# Reshaping a minibinder against a Periweissella C40 family peptidase

Target, a C40 family peptidase from Periweissella, possibly a single domain: MKKLRTLFLTTAIILGISATTIATTQVTASANHVSNTQNKYANVANYARRSVGTRYVWGGTTPRGFDCSGFVQYVFRMAAGKNLPRTAQQQSLVVRPINVRDAKAGDLLFWGSRGRSYHVAISLGNGNFINAVNPRVGVNINHMGAPTFAGRLN

Starting binder, 93 residues: DFDVLKKYFTEEEIEELKKEYKPPEGSIKKPFVLGLMYFLADDELSKEEKIDKLKDLIKAYKENVKLAEDEELKKTFKNQIKYMKKALKKLEQ

Predicted starting complex, target first:
């Protein structure tokens, strides 16, 4: 059965909770059935764990050393084929902002407001995250950290 | 320790860079001057590697300037590019 049938399922869900919506057409929400593709980002968190212990290098974008946004860029490219821009500020502009409390594995966490972010991490869910921290720590898993906002990629 | 910066910058320039220092939020530190200091002090990077990374960072920060939402942020990024270019020129000597 073909990808084409998915299309007419998606449009019905937009009305959401309304009693006039035929919520049963929810199946439709393949809002993206493309939502299959969003599962790739859930797996990004698992891939990112491979880099624990890699050194921090300002300007680094490879396993020879990462900075914060270079780490995110590398992991998303390798695990999901997703090409992200180079800096944390730029990455903050390509996500849909969400509340930190709603962040799931594969979402991004930002320090500094959108368009002004100076640090970025990959959420592991449940308040855990992985980031290239600084030259003394390198890539490590951290908890709670107080990010300013979270972001979800399409 | 900002002493490594004396190889690259005048005392006046170092004081200007220090003015942008801000306390970090949460576990993350930041400011531009610390990143630049640790980078320049890194003994595991060759001179050529530092040159290549600075060129790539300057290119990336020029995109930050284009995307910046206001003139103050553009000025901040332009100033950071200025210091990266000064460090690059010193390394290329």
């Amino acid at each position: 059965m073909k990808k084409l049938r998915t299309l007419f399922l998606t449009t019905a869900i937009i009305l959401g909770i309304s009693a006039t919506t035929i919520a049963t057409t929810q199946v439709t929400a393949s809002a993206n059935h493309v939502s299959n593709t969003q599962n790739k980002y859930a797996n990004v968190a698992n891939y990112a764990r491979r880099s624990v212990g890699t050194r921090y290098v300002w300007g680094g974008t490879t396993p020879r050393g990462f900075d914060c946004s270079g780490f995110v860029q590398y992991v998303f490219r390798m695990a999901a084929g997703k090409n992200l821009p180079r800096t944390a500020q730029q990455q903050s502009l390509v996500v849909r902002p969400i509340n930190v409390r709603d962040a799931k594995a594969g979402d991004l966490l930002f320090w500094g407001s959108r368009g002004r972010s100076y640090h970025v991490a990959i959420s592991l869910g449940n308040g855990n995250f992985i980031n290239a921290v600084n030259p003394r720590v390198g890539v490590n898993i951290n908890h709670m950290g107080a990010p300013t906002f979270a972001g979800r990629l399409n | 320790d900002f002493d490594v910066l004396k190889k690259y910058f005048t005392e006046e320039e170092i004081e200007e860079l220090k003015k942008e220092y801000k306390p970090p939020e949460g576990s993350i530190k930041k400011p531009f001057v610390l990143g630049l200091m640790y980078f320049l002090a890194d003994d595991e990077l060759s001179k050529e590697e530092k040159i290549d990374k600075l060129k790539d960072l300057i290119k990336a920060y020029k995109e930050n300037v284009k995307l910046a939402e206001d003139e103050e942020l553009k000025k901040t990024f332009k100033n950071q590019i200025k210091y990266m270019k000064k460090a690059l020129k010193k390394l290329e000597q």

The site centred on a target loop carrying Arg55, Val57, Trp58 and Gly59, which met the binder's third and fourth helices. The fourth helix also ran past the target's Arg86, Thr87, Gln89 and Gln90, while acidic binder residues paired with Arg55, Arg64 and Arg116. All structures and outcomes here are computed predictions, plausible but not checked by experiment.

## Trial 1

Against the target, the F32N form was predicted to perform worse than the starting design. Phe32, in the binder's third helix, had rested against the target's Trp58. Asparagine found no lasting partner and the binder shifted, suggesting that a small polar group could not replace that hydrophobic contact.

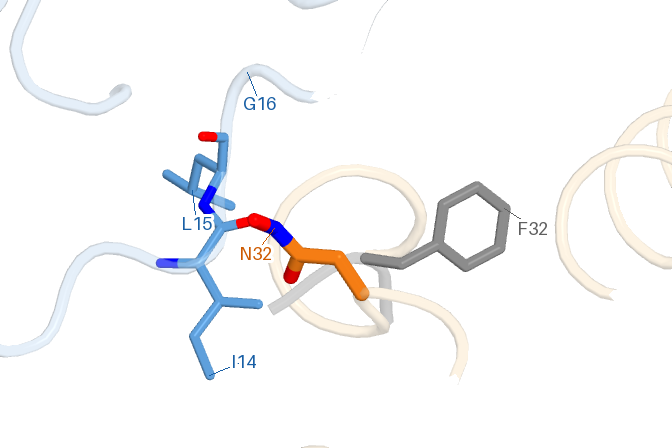
F32N near target Ile14, Leu15 and Gly16, with the old binder overlaid on the new pose, the old side chain gray, the new one orange and target residues blue. Each close-up shows one of several predicted models, with close polar atoms joined by dashes; the text follows the consensus of the predictions, so the two can differ.

## Trial 2

The predicted affinity of the I28Y variant came out about even with the running best. Ile28, in a binder loop, had only grazed the target, whereas tyrosine lay against its Trp111, His119, Phe129 and Val133. The extra contact brought no evident benefit, and isoleucine stayed.

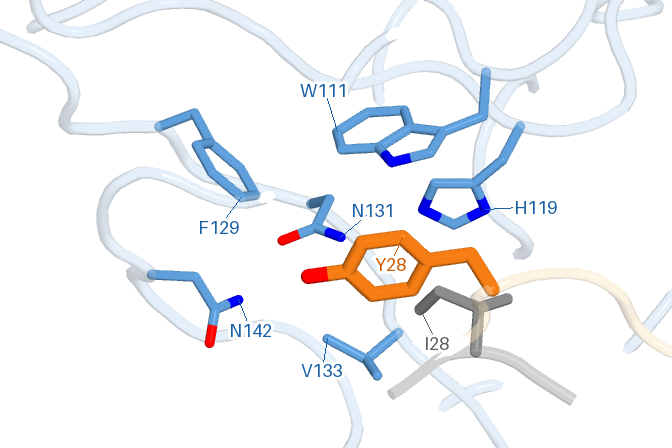
I28Y, old binder overlaid on the new pose, with target Trp111, His119, Phe129 and Val133.

## Trial 3

When N64D was modelled, the complex was greatly destabilized. Asn64, in the binder's fourth helix, had hydrogen-bonded to the target's Thr87 and Gln90 and leaned on Gln89. With aspartate, the binder could not be placed reliably. Trading the amide's hydrogen-bond donor for a charge probably upset this polar network.

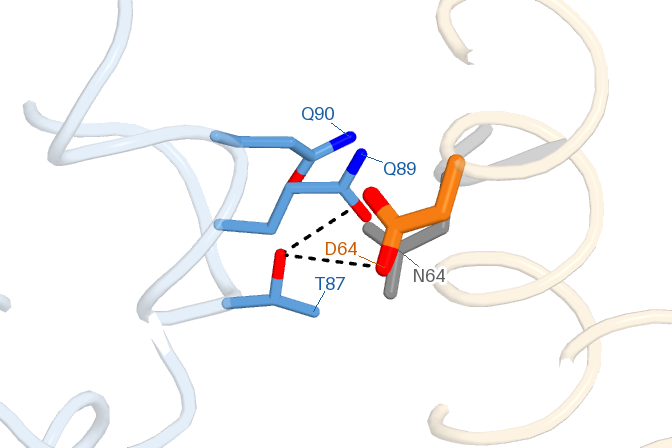
N64D with target Thr87, Gln89 and Gln90.

## Trial 4

When E49L was introduced, predicted binding improved, and the change was kept. Glu49, in the binder's fourth helix, had formed a salt bridge with the target's Arg64; leucine made no stable contact. Elsewhere, the binder's Lys53 moved from target Val57 to Gly59, and its Pro31 met Tyr118. The salt bridge was apparently dispensable, though the contacts leave the gain unexplained.

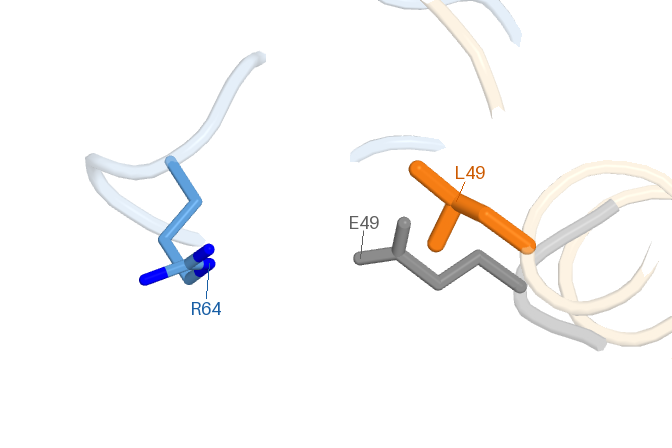
E49L with target Arg64.

## Trial 5

The E63Q variant's computed grip on the target was tighter than before, making it the running best. Both side chains lay against the target's Gln90 from the binder's fourth helix, so no new contact accounted for this. A neutral amide may simply suit that uncharged polar neighbour better than a carboxylate.

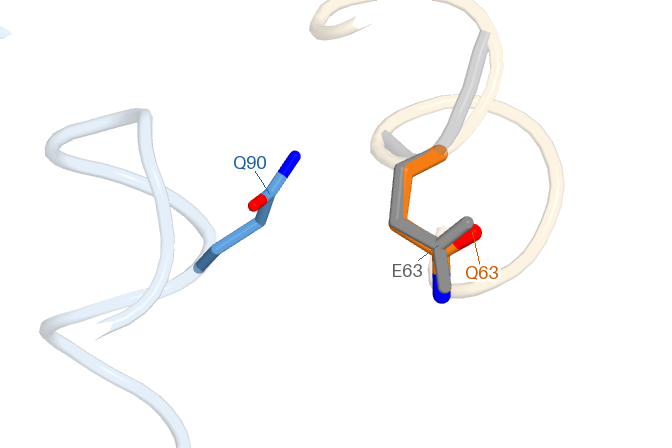
E63Q, old binder overlaid on the new pose, with target Gln90.

## Trial 6

The K53L form was predicted to perform far worse than the running best. Lys53, in the binder's fourth helix, had sat against the target's Gly59, while leucine only brushed the stretch from Val57 to Gly60. Its shape may have fitted this loop poorly.

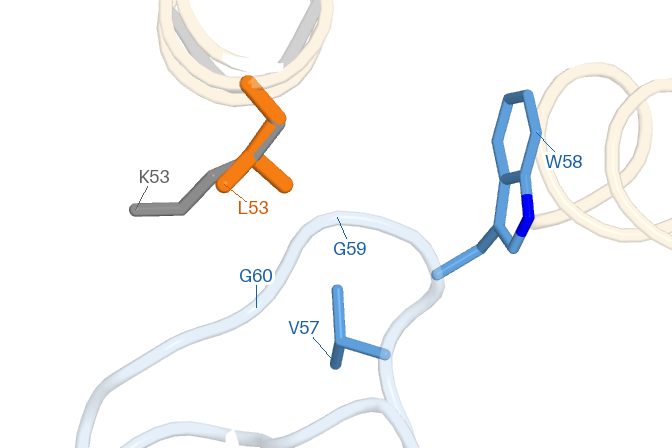
K53L with target Val57, Trp58, Gly59 and Gly60.

## Trial 7

In predicted affinity, the I28D variant came out far behind the running best. The binder's Ile28 had by now settled against the target's Arg116 and Tyr118. Aspartate held neither, despite the arginine's opposite charge. A short, charged side chain probably preferred water to this partly aromatic surface.

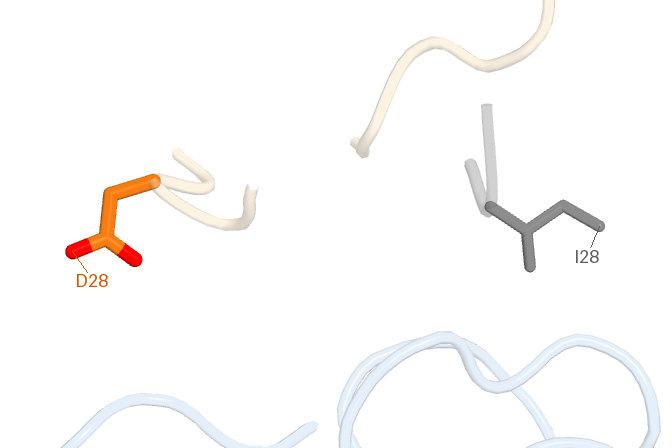
I28D, old binder overlaid on the new pose, with no target residue near enough to draw.

## Trial 8

When I28W and Y38F were modelled together, the complex was strongly destabilized. Tryptophan lost Ile28's contact with the target's Arg116 and scarcely reached Tyr118. In the binder's third helix, phenylalanine lost Tyr38's contact with target Pro135, and the binder shifted. Either the added bulk or the missing hydroxyl could have been responsible.

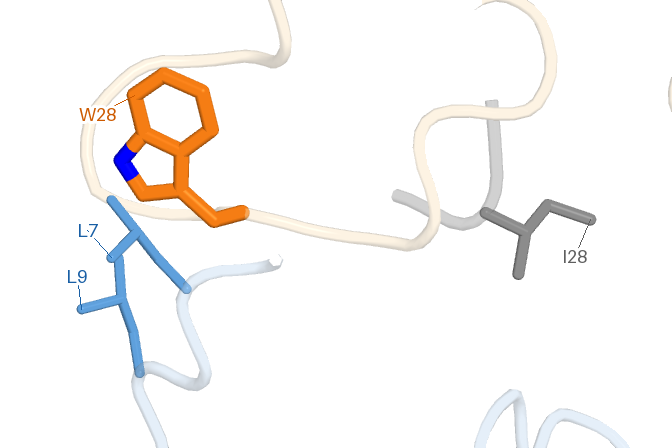
I28W, old binder overlaid on the new pose, with target Leu7 and Leu9.

## Trial 9

Introducing L57S sharply weakened predicted binding. Leu57, in the binder's fourth helix, had pressed against the target's Trp58 and Gly59, which serine hardly reached. The likely cost was lost hydrophobic cover over the tryptophan.

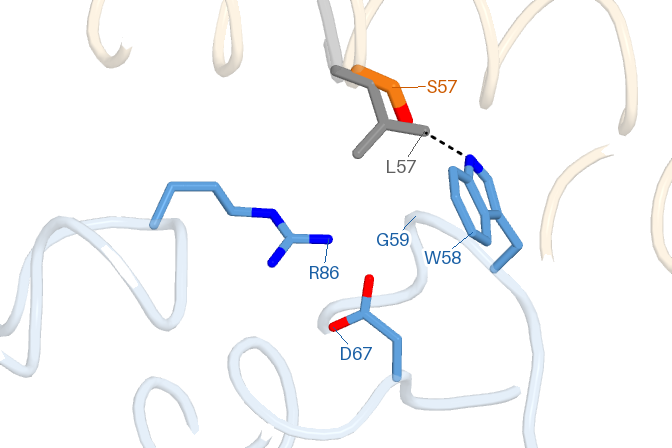
L57S with target Trp58, Gly59, Asp67 and Arg86.

## Trial 10

With Y21L and F32I together, the modelled grip was much looser than before. Binder loop position 21 had no persistent target contact in either form, and Ile32 still met the target's Trp58, although the binder's Pro31 lost Tyr118. Isoleucine may have been a poor substitute for an aromatic ring, or Tyr21 may have supported the binder's fold; the pair could not be separated.

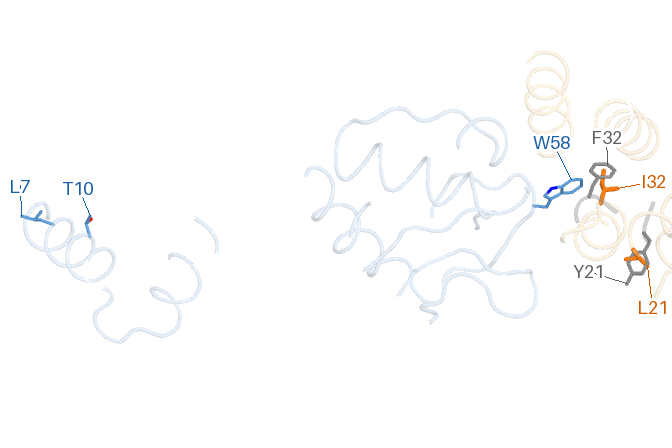
F32I and Y21L with target Leu7, Thr10 and Trp58.

## Trial 11

The form carrying G35E and K53I was predicted to perform better than the running best, and both changes were carried forward. Gly35, in the binder's third helix, had only skimmed the target's Trp58. Glutamate lay against both Trp58 and Tyr56 and hydrogen-bonded to the latter. Ile53 kept lysine's contact with target Gly59, while the binder's Ile28 moved onto Trp111 and His119. The new hydrogen bond is an appealing explanation, but neither change was tested alone.

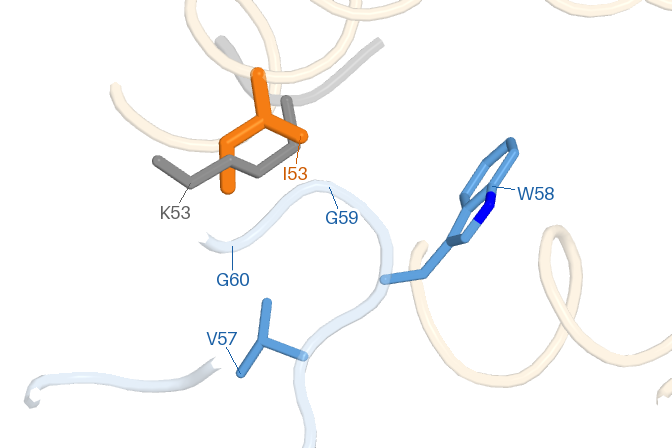
K53I with target Val57, Trp58, Gly59 and Gly60.

## Trial 12

The computed affinity of the N64Q variant fell far behind the running best. Glutamine kept the hydrogen bond to the target's Thr87 but lost the one to Gln90, and the binder's Phe77 left Gln89. Taken with N64D, this suggested that the position needed both an amide and asparagine's shorter reach.

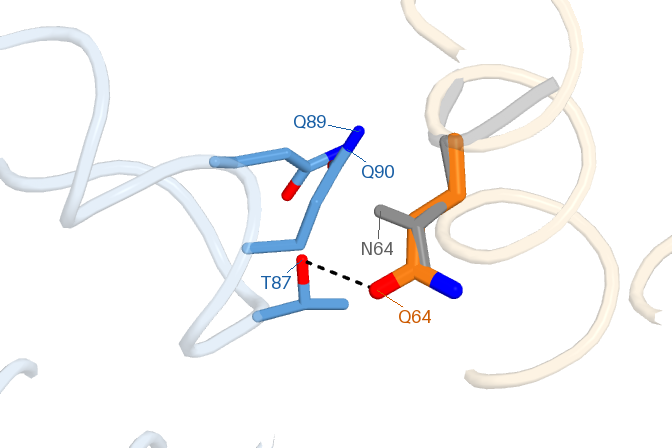
N64Q with target Thr87, Gln89 and Gln90.

## Trial 13

Modelling E35D destabilized the complex. Aspartate still met the target's Trp58 but lost Tyr56, hydrogen bond included. The binder's Lys30 also let go of target Tyr56, Asn134 and the Val133 backbone. With the charge unchanged, the side chain was probably just too short.

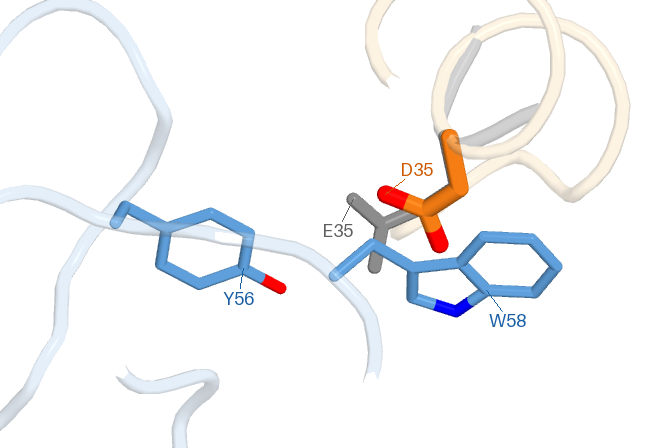
E35D with target Tyr56 and Trp58.

## Trial 14

With E35Y, predicted binding was greatly weakened. Tyrosine touched the target's Tyr56 and Trp58 but lacked glutamate's hydrogen bond, and the binder's Ile28 lost Trp111 and His119. Covering the two rings was apparently not enough, and the bulk may have displaced the neighbouring binder loop.

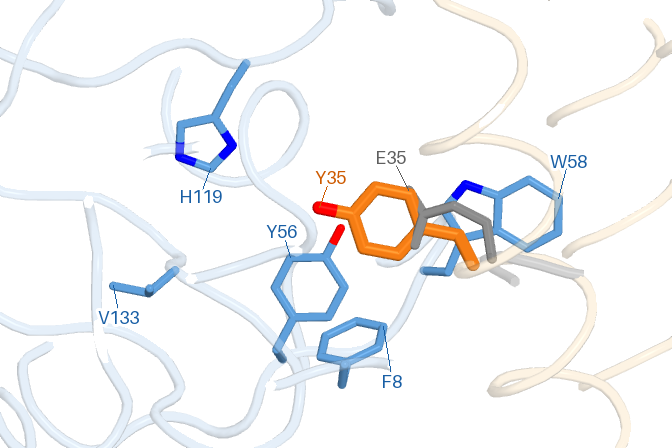
E35Y with target Tyr56, Trp58, His119 and Val133.

## Trial 15

The F39K variant's predicted grip was far looser than before. Phe39, in the binder's third helix, had rested on the target's Trp58. Lysine stayed in contact and even hydrogen-bonded to that residue's backbone, but the binder's Glu35 no longer lay against Tyr56. The added bond seemingly could not repay the loss of an aromatic face.

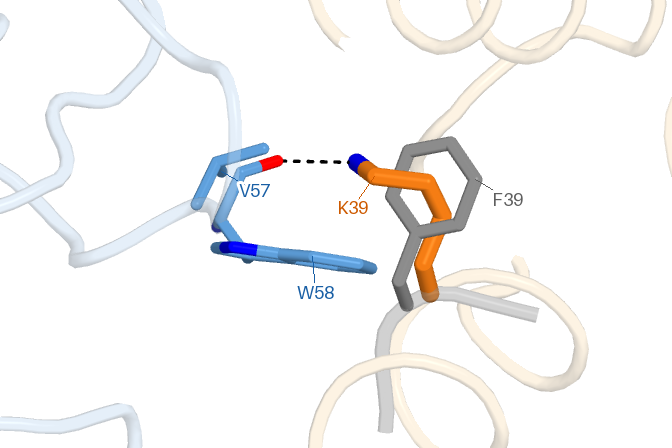
F39K with target Val57 and Trp58.

## What this target wants

The best design came from trial 11 and carried G35E, E49L, K53I and E63Q. It was predicted to bind far better than the start, with a confidently modelled interface.

Final binder: DFDVLKKYFTEEEIEELKKEYKPPEGSIKKPFVLELMYFLADDELSKELKIDILKDLIKAYKQNVKLAEDEELKKTFKNQIKYMKKALKKLEQ

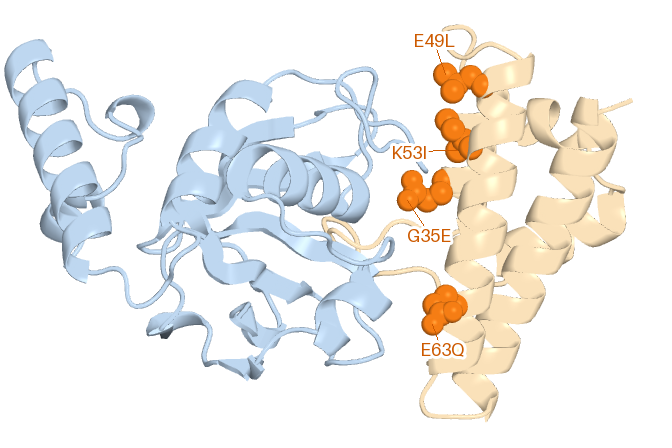
The final complex, target pale blue and binder pale orange, with side chains that differ from the start as orange spheres.

The predictions favor a hydrophobic collar around the target's Trp58, built from the binder's Phe32, Phe39 and Leu57, with Leu36 and Met84 alongside but untested. Polar replacements at 32, 39 and 57 all lowered predicted binding, even one that added a hydrogen bond.

At the polar contacts, the predictions favor exact length and chemistry: glutamate at binder position 35 to reach the target's Tyr56, asparagine at 64 to bridge Thr87 and Gln90, and neutral glutamine at 63. Binder position 28 accepted isoleucine or tyrosine, but not aspartate. At 53, leucine fared badly, while isoleucine was tested only alongside Glu35.

The final model retained salt bridges from the binder's Asp42 and Glu44 to target Arg55, and from Glu69 and Asp70 to Arg116, none of them probed. Such pairs should not be assumed essential, since the predictions favored leucine at 49 over a glutamate that paired with Arg64.